Interviewer: How does an antibody grip a patch of strands and loops where greasy side chains lie among polar groups that are costly to strip of water? Our target is a DUF6916 family protein from Bowmanella denitrificans.

Its sequence is: MEKFTYDTLQQAIGKDVQVFEPDSDKQIAELKITKVTRPDKEDEEFESFSVLLLGKEEEHCGQGNYKLKSDAFGEAILFMCPHAVDKYQIVISRKKSE

The starting antibody Fv is: VH: QVQLQQSGADLVRPGASVKLSCTASGFPIKYWEIHWVKQRPEQGLEWIGRIYLLKGSIKYAPKFQDKATLTADTSSNTAYLQLSSLTSEDTAVYYCGRSFMLDSWGQGTTLTVSS VL: DIVMTQSQKLMSTSVGDRVSITCKASQIVGHFLAWYQQKPGQSPKPLIYLGFFRHTGVPDRFTGSGSGTDFTLTINNVQSDDLADYFCLQVFSGPNTFGAGTKLELK

This is the structural model for those sequences.
């Protein structure tokens, strides 16, 4: 069951996300979901949306794949890109299951 | 303010080497990929490679594997592109850029290799 | 290497028109595609990242669309300030590769 969806994350704005390296159980950062957006024109074959997250400067994560945990979606390994020392984006682009 | 300030134009002879610099302000280069791009009017834009100090990772396009060397210095917040065995084909504008999506570009360095 | 093809090298248009600049990847790149604007004598400026997100400060008359292999940059209500070269970049698979560019000029 895939819980990292547009609808789930829209309801999760303001919730915390714990960040780990993919092969580690040591938490390296904690982020807060601040915004979830998607394109104005929906693609027929692909679901696409973006999640913006806010962190702390002293816990800055570089670009890469991370294990992300939250009560909102459970656990997922996702690519995350910083836009600033404290701001991040995750973009989802996946084929629709219809 | 995120800025990338590149070294000034350079005129060099064939066979020499050159080291171009890209100094970042507004962010620490350790935590971002720094990419390098070559631009020639007739051949367009070519990705040279990138350096990512946090992960200790350097990658080159195959075309530049034996031409370019990427380094960086966190104390000066500066990335470097060294080009060796220069030929007229190396005459170009060279850009540095931040992040895998190149969300910020330096102003470019014009390199002229003249026989 | 993934080849990025911009089939139109030069496009002529008028102020107020709608222009579509295309970019085709030789294989699927998902949404790992960006668009850049370059004016003569200047460095490239980011327009669109990850297929359809506008960079900060980019007017909403610039839109990115497409999926998989076929991507479009659309400029609505073209202004004289939009005279520039436009090129795409894929960052899905190394080496990263650029399209050859499309020059937009006004009639």
């Amino acid at each position: 069951m895939e819980k990292f969806t547009y609808d789930t994350l829209q309801q999760a704005i303001g919730k915390d996300v714990q960040v780990f390296e993919p092969d580690s159980d040591k938490q390296i950062a904690e982020l807060k979901i601040t915004k979830v957006t998607r394109p104005d024109k929906e693609d027929e074959e692909f679901e696409s949306f973006s999640v913006l997250l806010l962190g702390k400067e002293e816990e800055h994560c570089g670009q890469g794949n991370y294990k992300l945990k939250s009560d909102a979606f459970g656990e997922a390994i996702l690519f995350m890109c910083p836009h600033a020392v404290d701001k991040y984006q995750i973009v989802i682009s996946r084929k629709k299951s219809e | 303010q995120v800025q990338l300030q590149q070294s000034g134009a350079d005129l060099v002879r064939p066979g020499a080497s050159v080291k171009l610099s890209c100094t970042a302000s507004g962010f620490p280069i350790k935590y971002w990929e720094i990419h390098w791009v070559k631009q020639r009017p007739e051949q367009g834009l070519e990705w040279i490679g990138r350096i990512y100090l946090l992960k200790g990772s350097i990658k080159y396009a195959p075309k530049f594997q034996d031409k370019a060397t990427l380094t960086a210095d966190t104390s000066s917040n500066t990335a470097y592109l060294q080009l060796s065995s220069l030929t007229s084909e190396d005459t170009a504008v060279y850009y540095c850029g931040r992040s895998f999506m190149l969300d910020s570009w330096g102003q470019g360095t014009t390199l002229t290799v003249s026989s | 290497d993934i080849v990025m093809t911009q089939s139109q090298k030069l496009m002529s248009t008028s102020v107020g028109d709608r222009v579509s600049i295309t970019c085709k990847a030789s294989q699927i790149v998902g949404h790992f595609l960006a668009w850049y604007q370059q004016k003569p004598g200047q460095s490239p400026k980011p327009l669109i990242y990850l297929g359809f997100f506008r960079h900060t400060g980019v007017p909403d008359r610039f839109t990115g669309s497409g999926s998989g292999t076929d991507f479009t940059l659309t400029i609505n209500n073209v202004q004289s300030d939009d005279l520039a070269d436009y090129f795409c970049l894929q960052v899905f698979s190394g080496p990263n590769t650029f399209g050859a560019g499309t020059k937009l000029e006004l009639k």

Designer: Every structure and binding outcome here is a computed prediction, with nothing measured experimentally. Numbering runs sequentially along each chain. Binder residues are marked VH or VL, and unmarked ones are the target's.

Interviewer: VH Glu33 hydrogen-bonds to Gln63, and framework VL Tyr49 to Gln89. Any binding benefit from VH E33P with VL Y49Q?

Designer: Yes, a predicted benefit, and both carry forward. VH Pro33 rests against Gln63, while VL Gln49 only grazes Gln89. The backbone of VH Phe100 now bonds to Gln63, and VH Lys55 to Tyr66, perhaps repaying the lost hydrogen bonds.

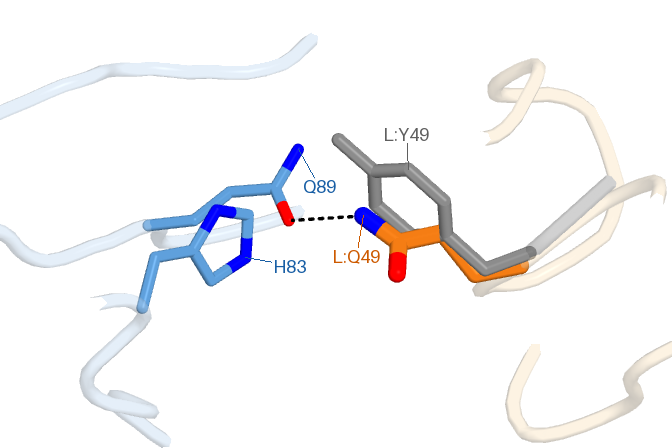
VL Y49Q is shown near His83 and Gln89, with the old side chain gray, the new orange and target residues blue. These views use one predicted model apiece and draw its polar contacts as dashes; the text goes by what most predictions agree on, which may be fewer bonds.

Interviewer: VH Leu54 skims His60 and Gly62, and VH Arg98 skims His83. VH Phe100 covers Gln63, Phe79 and Cys81, and VL Phe53 covers Phe49, Ser50 and Val91. Would VH L54R/R98D/F100Y with VL F53L make the complex more or less stable?

Designer: Less stable, as modelled. VH Arg54 gains a salt bridge to Glu21, but the binder shifts, VH Asp98 finds no partner, and VL Leu53 meets Thr37 instead. Lost packing may outweigh the new charge pair.

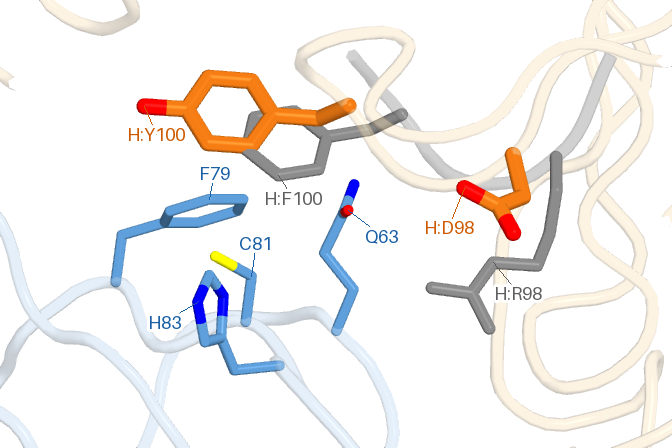
VH R98D/F100Y is shown with Gln63, Phe79, Cys81 and His83.

Interviewer: VH Lys55 touches Gly62 and bonds to Tyr66, while VL Leu50 sits against Val91. Does VH K55L with VL L50Q weaken the interaction?

Designer: Yes, it is predicted to weaken greatly. No reliable bound arrangement emerges, so I can only suspect the lost hydrogen bond or the polar amide beside a valine.

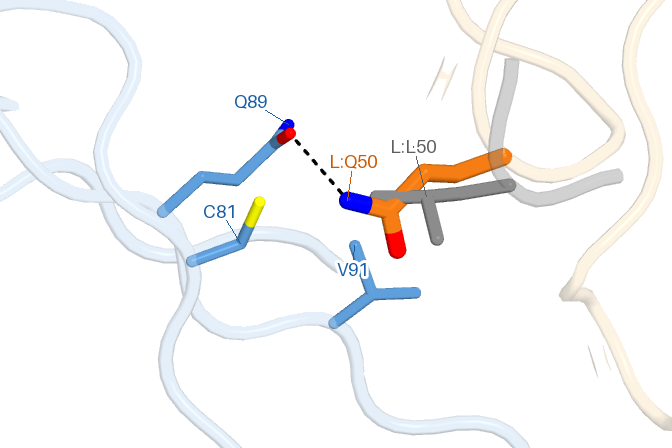
VL L50Q is shown with Cys81, Gln89 and Val91.

Interviewer: In CDR-L2, VL Phe52 lies against Pro39, Ser48, Phe49 and Val91. Does VL F52W sacrifice binding strength?

Designer: No, predicted strength improves, and the edit stays. Tryptophan keeps those contacts, adds Arg38 and Ser50, and hydrogen-bonds to the Ile92 backbone. Its broader ring probably covers these strands better.

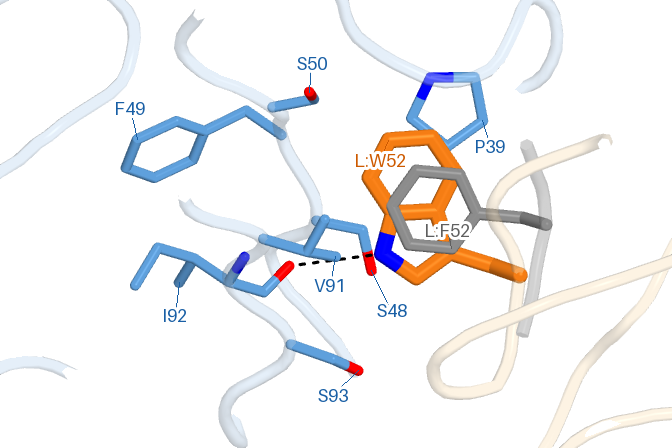
VL F52W is shown with Pro39, Ser48, Phe49, Ser50, Val91 and Ile92.

Interviewer: VH Trp32 spans Pro82 through Val85. Is binding preserved, improved or reduced by VH W32M/K55W/F100E with VL W52I, which also replaces partners of Tyr66, Phe79 and Pro39?

Designer: Sharply reduced in the prediction, with no trustworthy placement. Removing three contacting rings and putting a charge near Phe79 could each contribute.

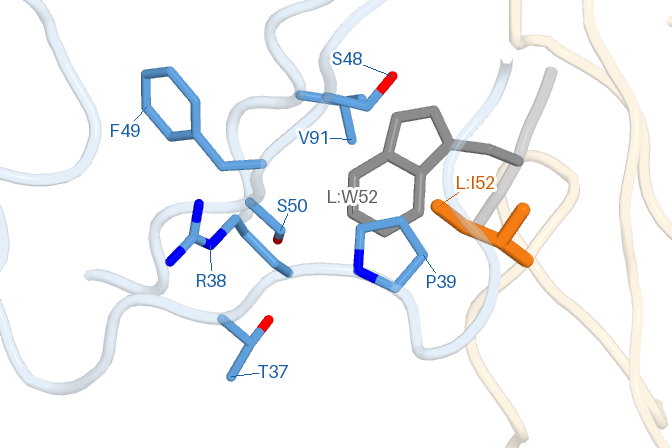
VL W52I is shown with Arg38, Pro39, Ser48, Phe49, Ser50 and Val91.

Interviewer: VH L54F/R98S replaces the light touches on His60, Gly62 and His83. Is it an upgrade over the best design so far?

Designer: No, a predicted downgrade. VH Phe54 settles against His60 and Gly62, but VH Ser98 has no lasting contact, and VH Trp32 loses Val85. The arginine may matter, though both variants removing it also change VH Leu54.

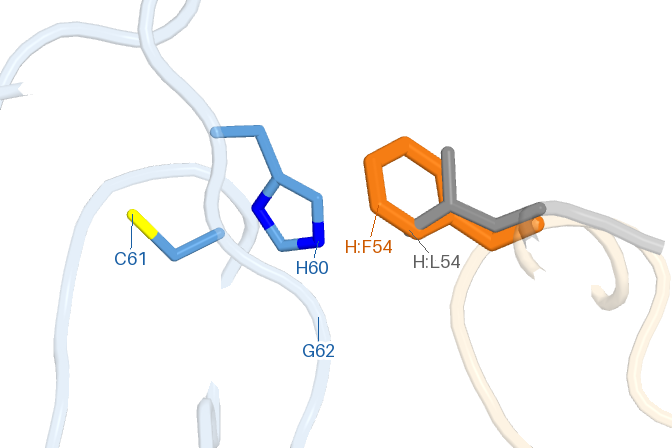
VH L54F is shown with His60, Cys61 and Gly62.

Interviewer: VH Met101, in CDR-H3, has no regular contact with the target. Any benefit from VH M101I?

Designer: No predicted benefit and no harm, so it is set aside. Isoleucine doesn't engage the target here either.

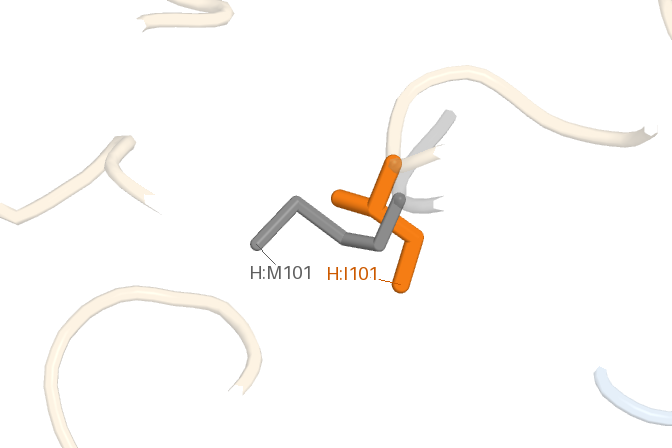
VH M101I is shown with no target residue near enough to draw.

Interviewer: VH Pro28 grazes Val85, VH Leu54 grazes His60, and VL Gln49 grazes Gln89, while VL Trp52 covers the Pro39 patch. What would VH P28V/L54Y with VL Q49T/W52Q do to the complex's stability?

Designer: It is computed to be far less stable, without a dependable structure. Losing the tryptophan's broad surface is my main suspect, but that edit isn't isolated.

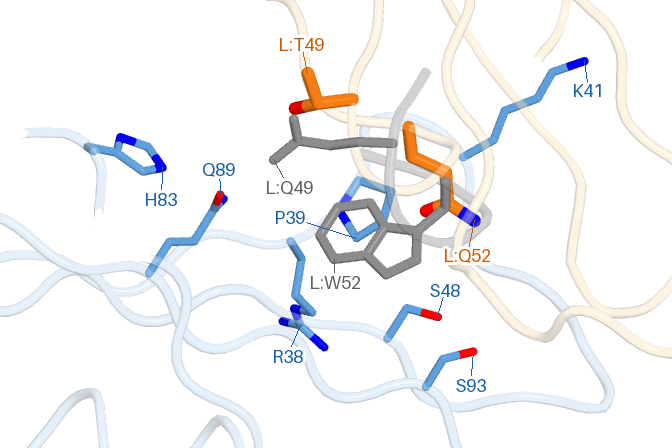
VL Q49T/W52Q is shown with Arg38, Pro39, Ser48, His83 and Gln89.

Interviewer: VL Gln49 hardly reaches His83 and Gln89. Does restoring tyrosine, VL Q49Y, weaken the interaction?

Designer: Yes, the modelled interaction weakens. Tyrosine presses against both, but VL Trp52 loses Ser50 and its bond to Ile92. In this setting, the added bulk may unsettle its neighbor.

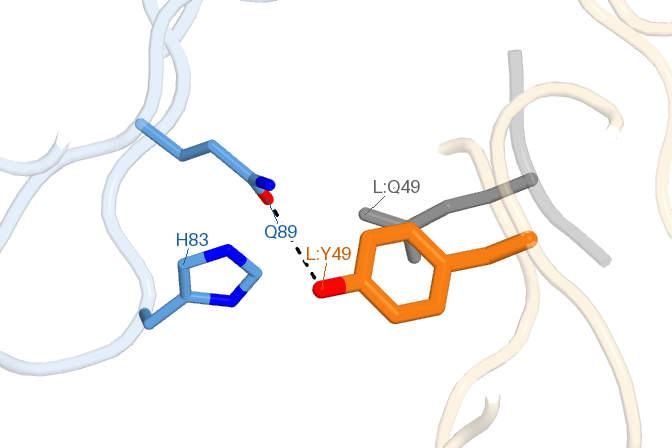
VL Q49Y is shown with His83 and Gln89.

Interviewer: VL Phe53 now touches Ser50 and Gln89, and VL Gly94 is off the interface. Does VL F53N/G94L cost strength?

Designer: No, predicted strength is preserved, though the variant isn't adopted. VL Asn53 hydrogen-bonds to Gln89 and touches Val91, plausibly compensating for the ring. VL Leu94 stays clear of the target.

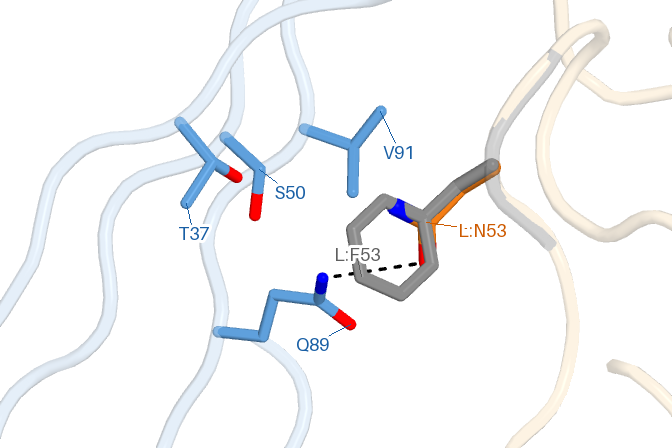
VL F53N is shown with Thr37, Ser50, Gln89 and Val91.

Interviewer: Take VH W32F/M101I with VL F53N/N96Y. VH Trp32 bonds to the Pro82 backbone and VL Phe53 meets Ser50 and Gln89; the other two lack steady partners. Is binding preserved, improved or reduced?

Designer: Improved, by prediction, and all four carry forward. VH Phe32 still spans Pro82 through Val85 without that bond, and VL Asn53 bonds to Gln89. VH Arg98 gains a bond to the His83 backbone, and the VH Tyr31 backbone one to His60, although VL Trp52 loses its own. The smaller ring may let nearby residues settle, but no single edit earns the credit.

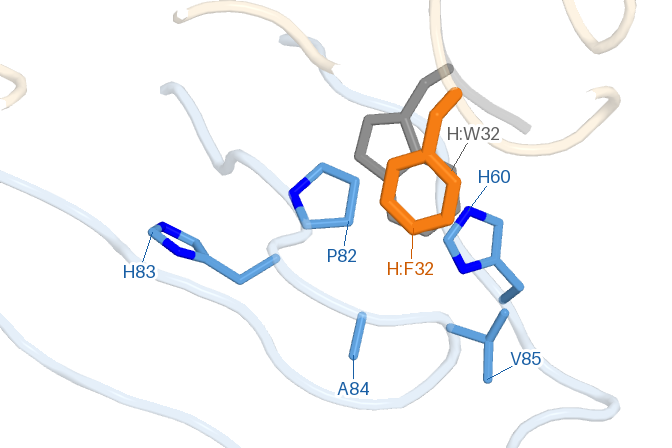
VH W32F is shown with His60 and Pro82 through Val85.

Interviewer: VH Pro28 touches Val85, VH Tyr31 touches His60 and Val85, VH Tyr52 bonds to the Gln63 backbone, and VL Phe32 meets Phe79. Is VH P28I/Y31F/Y52V with VL F32M an upgrade?

Designer: No, a large predicted downgrade. VH Val52 loses Gln63, VH Phe31 leaves His60, and VH Phe32 loses Pro82 and Val85. VL Met32 still reaches Phe79, so the trouble probably lies in the VH loops.

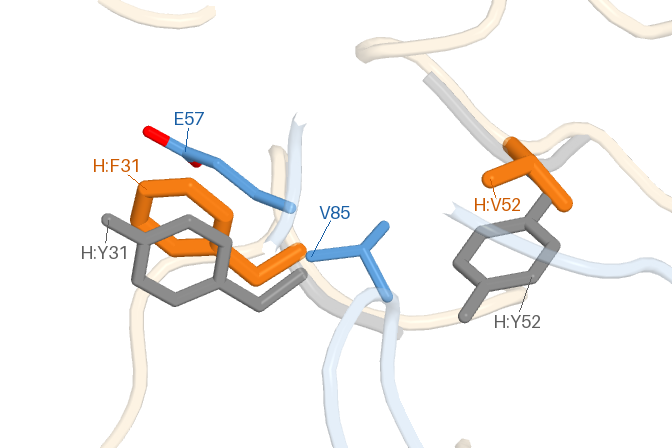
VH Y31F/Y52V is shown with Glu57 and Val85, with the old binder laid onto the new pose.

Interviewer: VL Val29 is out of contact, and VL Gln49 still brushes His83 and Gln89. Any benefit from VL V29I/Q49Y?

Designer: Neither benefit nor harm is predicted, and neither edit is kept. Tyrosine contacts both and bonds to Gln89, while VH Tyr31 loses its His60 bond. Again, a local gain seems to be paid for elsewhere.

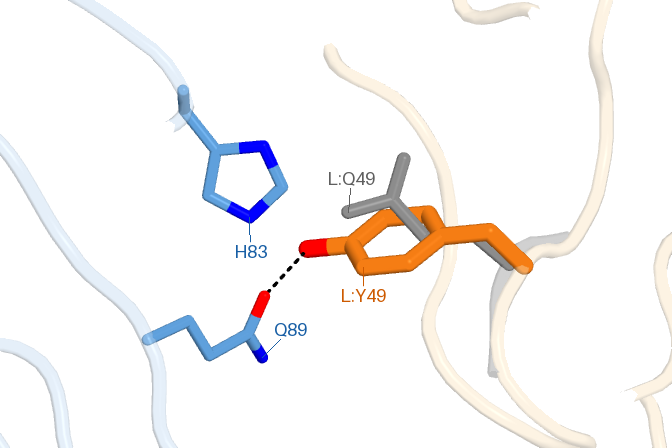
VL Q49Y is shown beside His83 and Gln89.

Interviewer: VH I34T/G56D with VL Q49I/G94L changes that same glutamine and three noncontacting residues. Would the complex be more or less stable?

Designer: More stable, as computed, making this the best design so far. VL Ile49 only brushes His83 and Gln89, and the others remain unengaged. The contacts don't explain the gain.

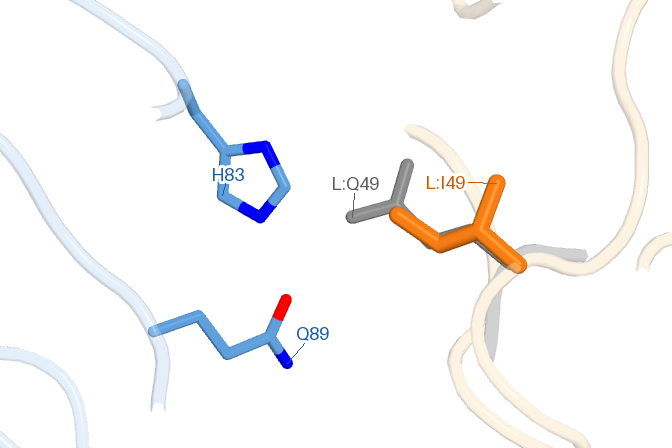
VL Q49I is shown with His83 and Gln89.

Interviewer: In CDR-H3, VH Phe100 covers Gln63, Phe79 and Cys81. Does VH F100S weaken the interaction?

Designer: Yes, in the prediction it does. Serine hydrogen-bonds to Gln63 but gives up Phe79 and Cys81. Polar bonds apparently don't make up for uncovering that greasy patch.

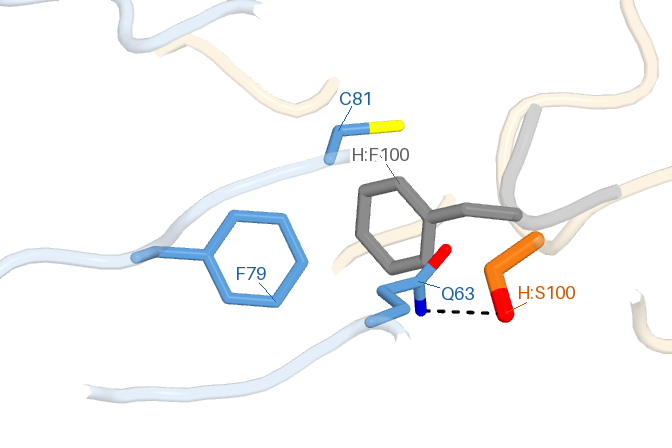
VH F100S is shown with Gln63, Phe79 and Cys81.

Interviewer: Does replacing the same ring with leucine, VH F100L, sacrifice strength?

Designer: No, expected strength holds, though phenylalanine stays in the design. Leucine reaches the same residues, suggesting that nonpolar bulk matters more here than aromaticity.

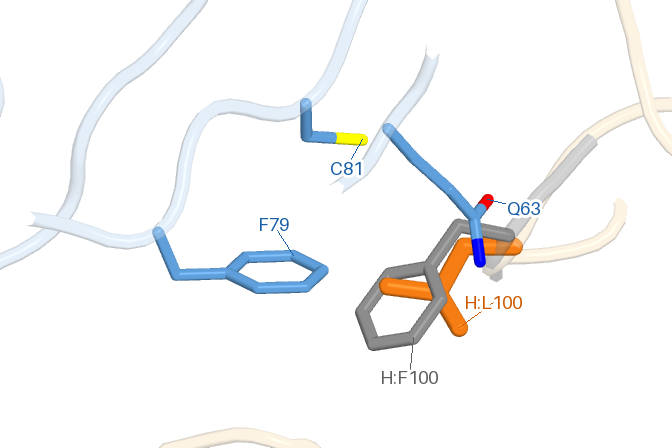
VH F100L is shown with Gln63, Phe79 and Cys81.

Interviewer: VH Tyr31 lies against His60 and Val85, while VL Val91 has no settled target contact. How does binding fare after VH Y31L with VL V91M?

Designer: It is predicted to improve, and both edits stay. VH Leu31 keeps the packing and backbone bond to His60 but releases Val85, and VL Met91 remains out of contact. VH Phe32 now reaches His60 and VL Leu50 reaches Gln89, which may reflect a snugger fit.

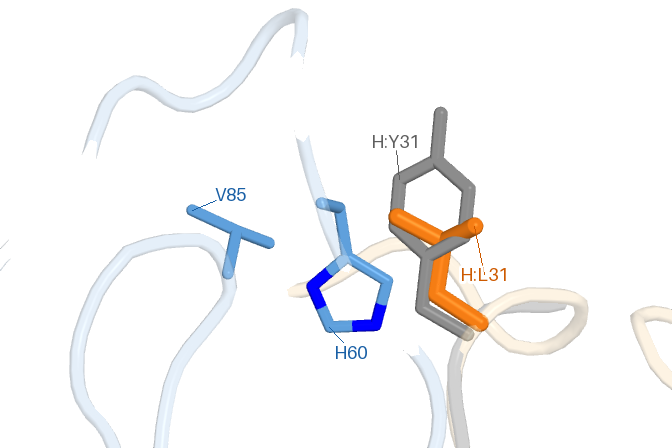
VH Y31L is shown with His60 and Val85.

Interviewer: Which design is best overall?

Designer: That one, with a confidently modelled interface and far better predicted binding than the start. It carries VH Y31L/W32F/E33P/I34T/G56D/M101I and VL Y49I/F52W/F53N/V91M/G94L/N96Y.

Its sequence is: VH: QVQLQQSGADLVRPGASVKLSCTASGFPIKLFPTHWVKQRPEQGLEWIGRIYLLKDSIKYAPKFQDKATLTADTSSNTAYLQLSSLTSEDTAVYYCGRSFILDSWGQGTTLTVSS VL: DIVMTQSQKLMSTSVGDRVSITCKASQIVGHFLAWYQQKPGQSPKPLIILGWNRHTGVPDRFTGSGSGTDFTLTINNVQSDDLADYFCLQMFSLPYTFGAGTKLELK

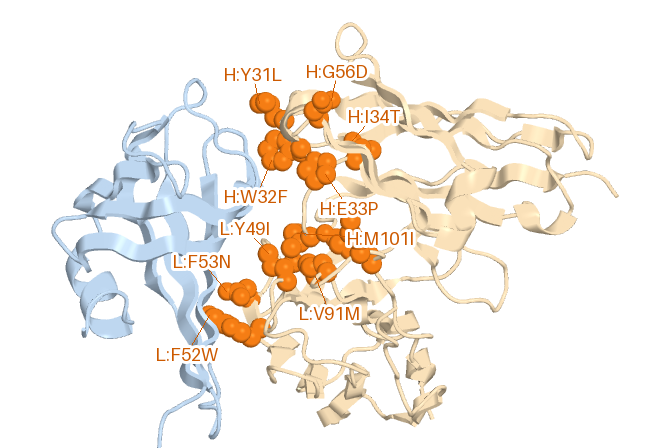
The final complex is shown with the target pale blue, the binder pale orange and side chains that differ from the start as orange spheres.

Interviewer: So what does this target want from a binder?

Designer: The predictions most clearly favor tryptophan at VL 52, over Pro39 and Ser48 through Ser50, and a sizable nonpolar residue, phenylalanine or leucine, at VH 100 over Phe79 and Cys81. Less directly, they support a ring at VH 32 along Pro82 through Val85, and leucine at VL 50 against Val91. Around that packing sit hydrogen bonds from VH Tyr52 to Gln63, VH Arg98 to His83, VL Asn53 to Gln89 and the VH Leu31 backbone to His60.

They argue against small or polar replacements at the main packing positions, and against changing several of those together. Tyrosine at VL 49 adds contact without predicted benefit, so judge each new contact by what the rest of the interface gives up.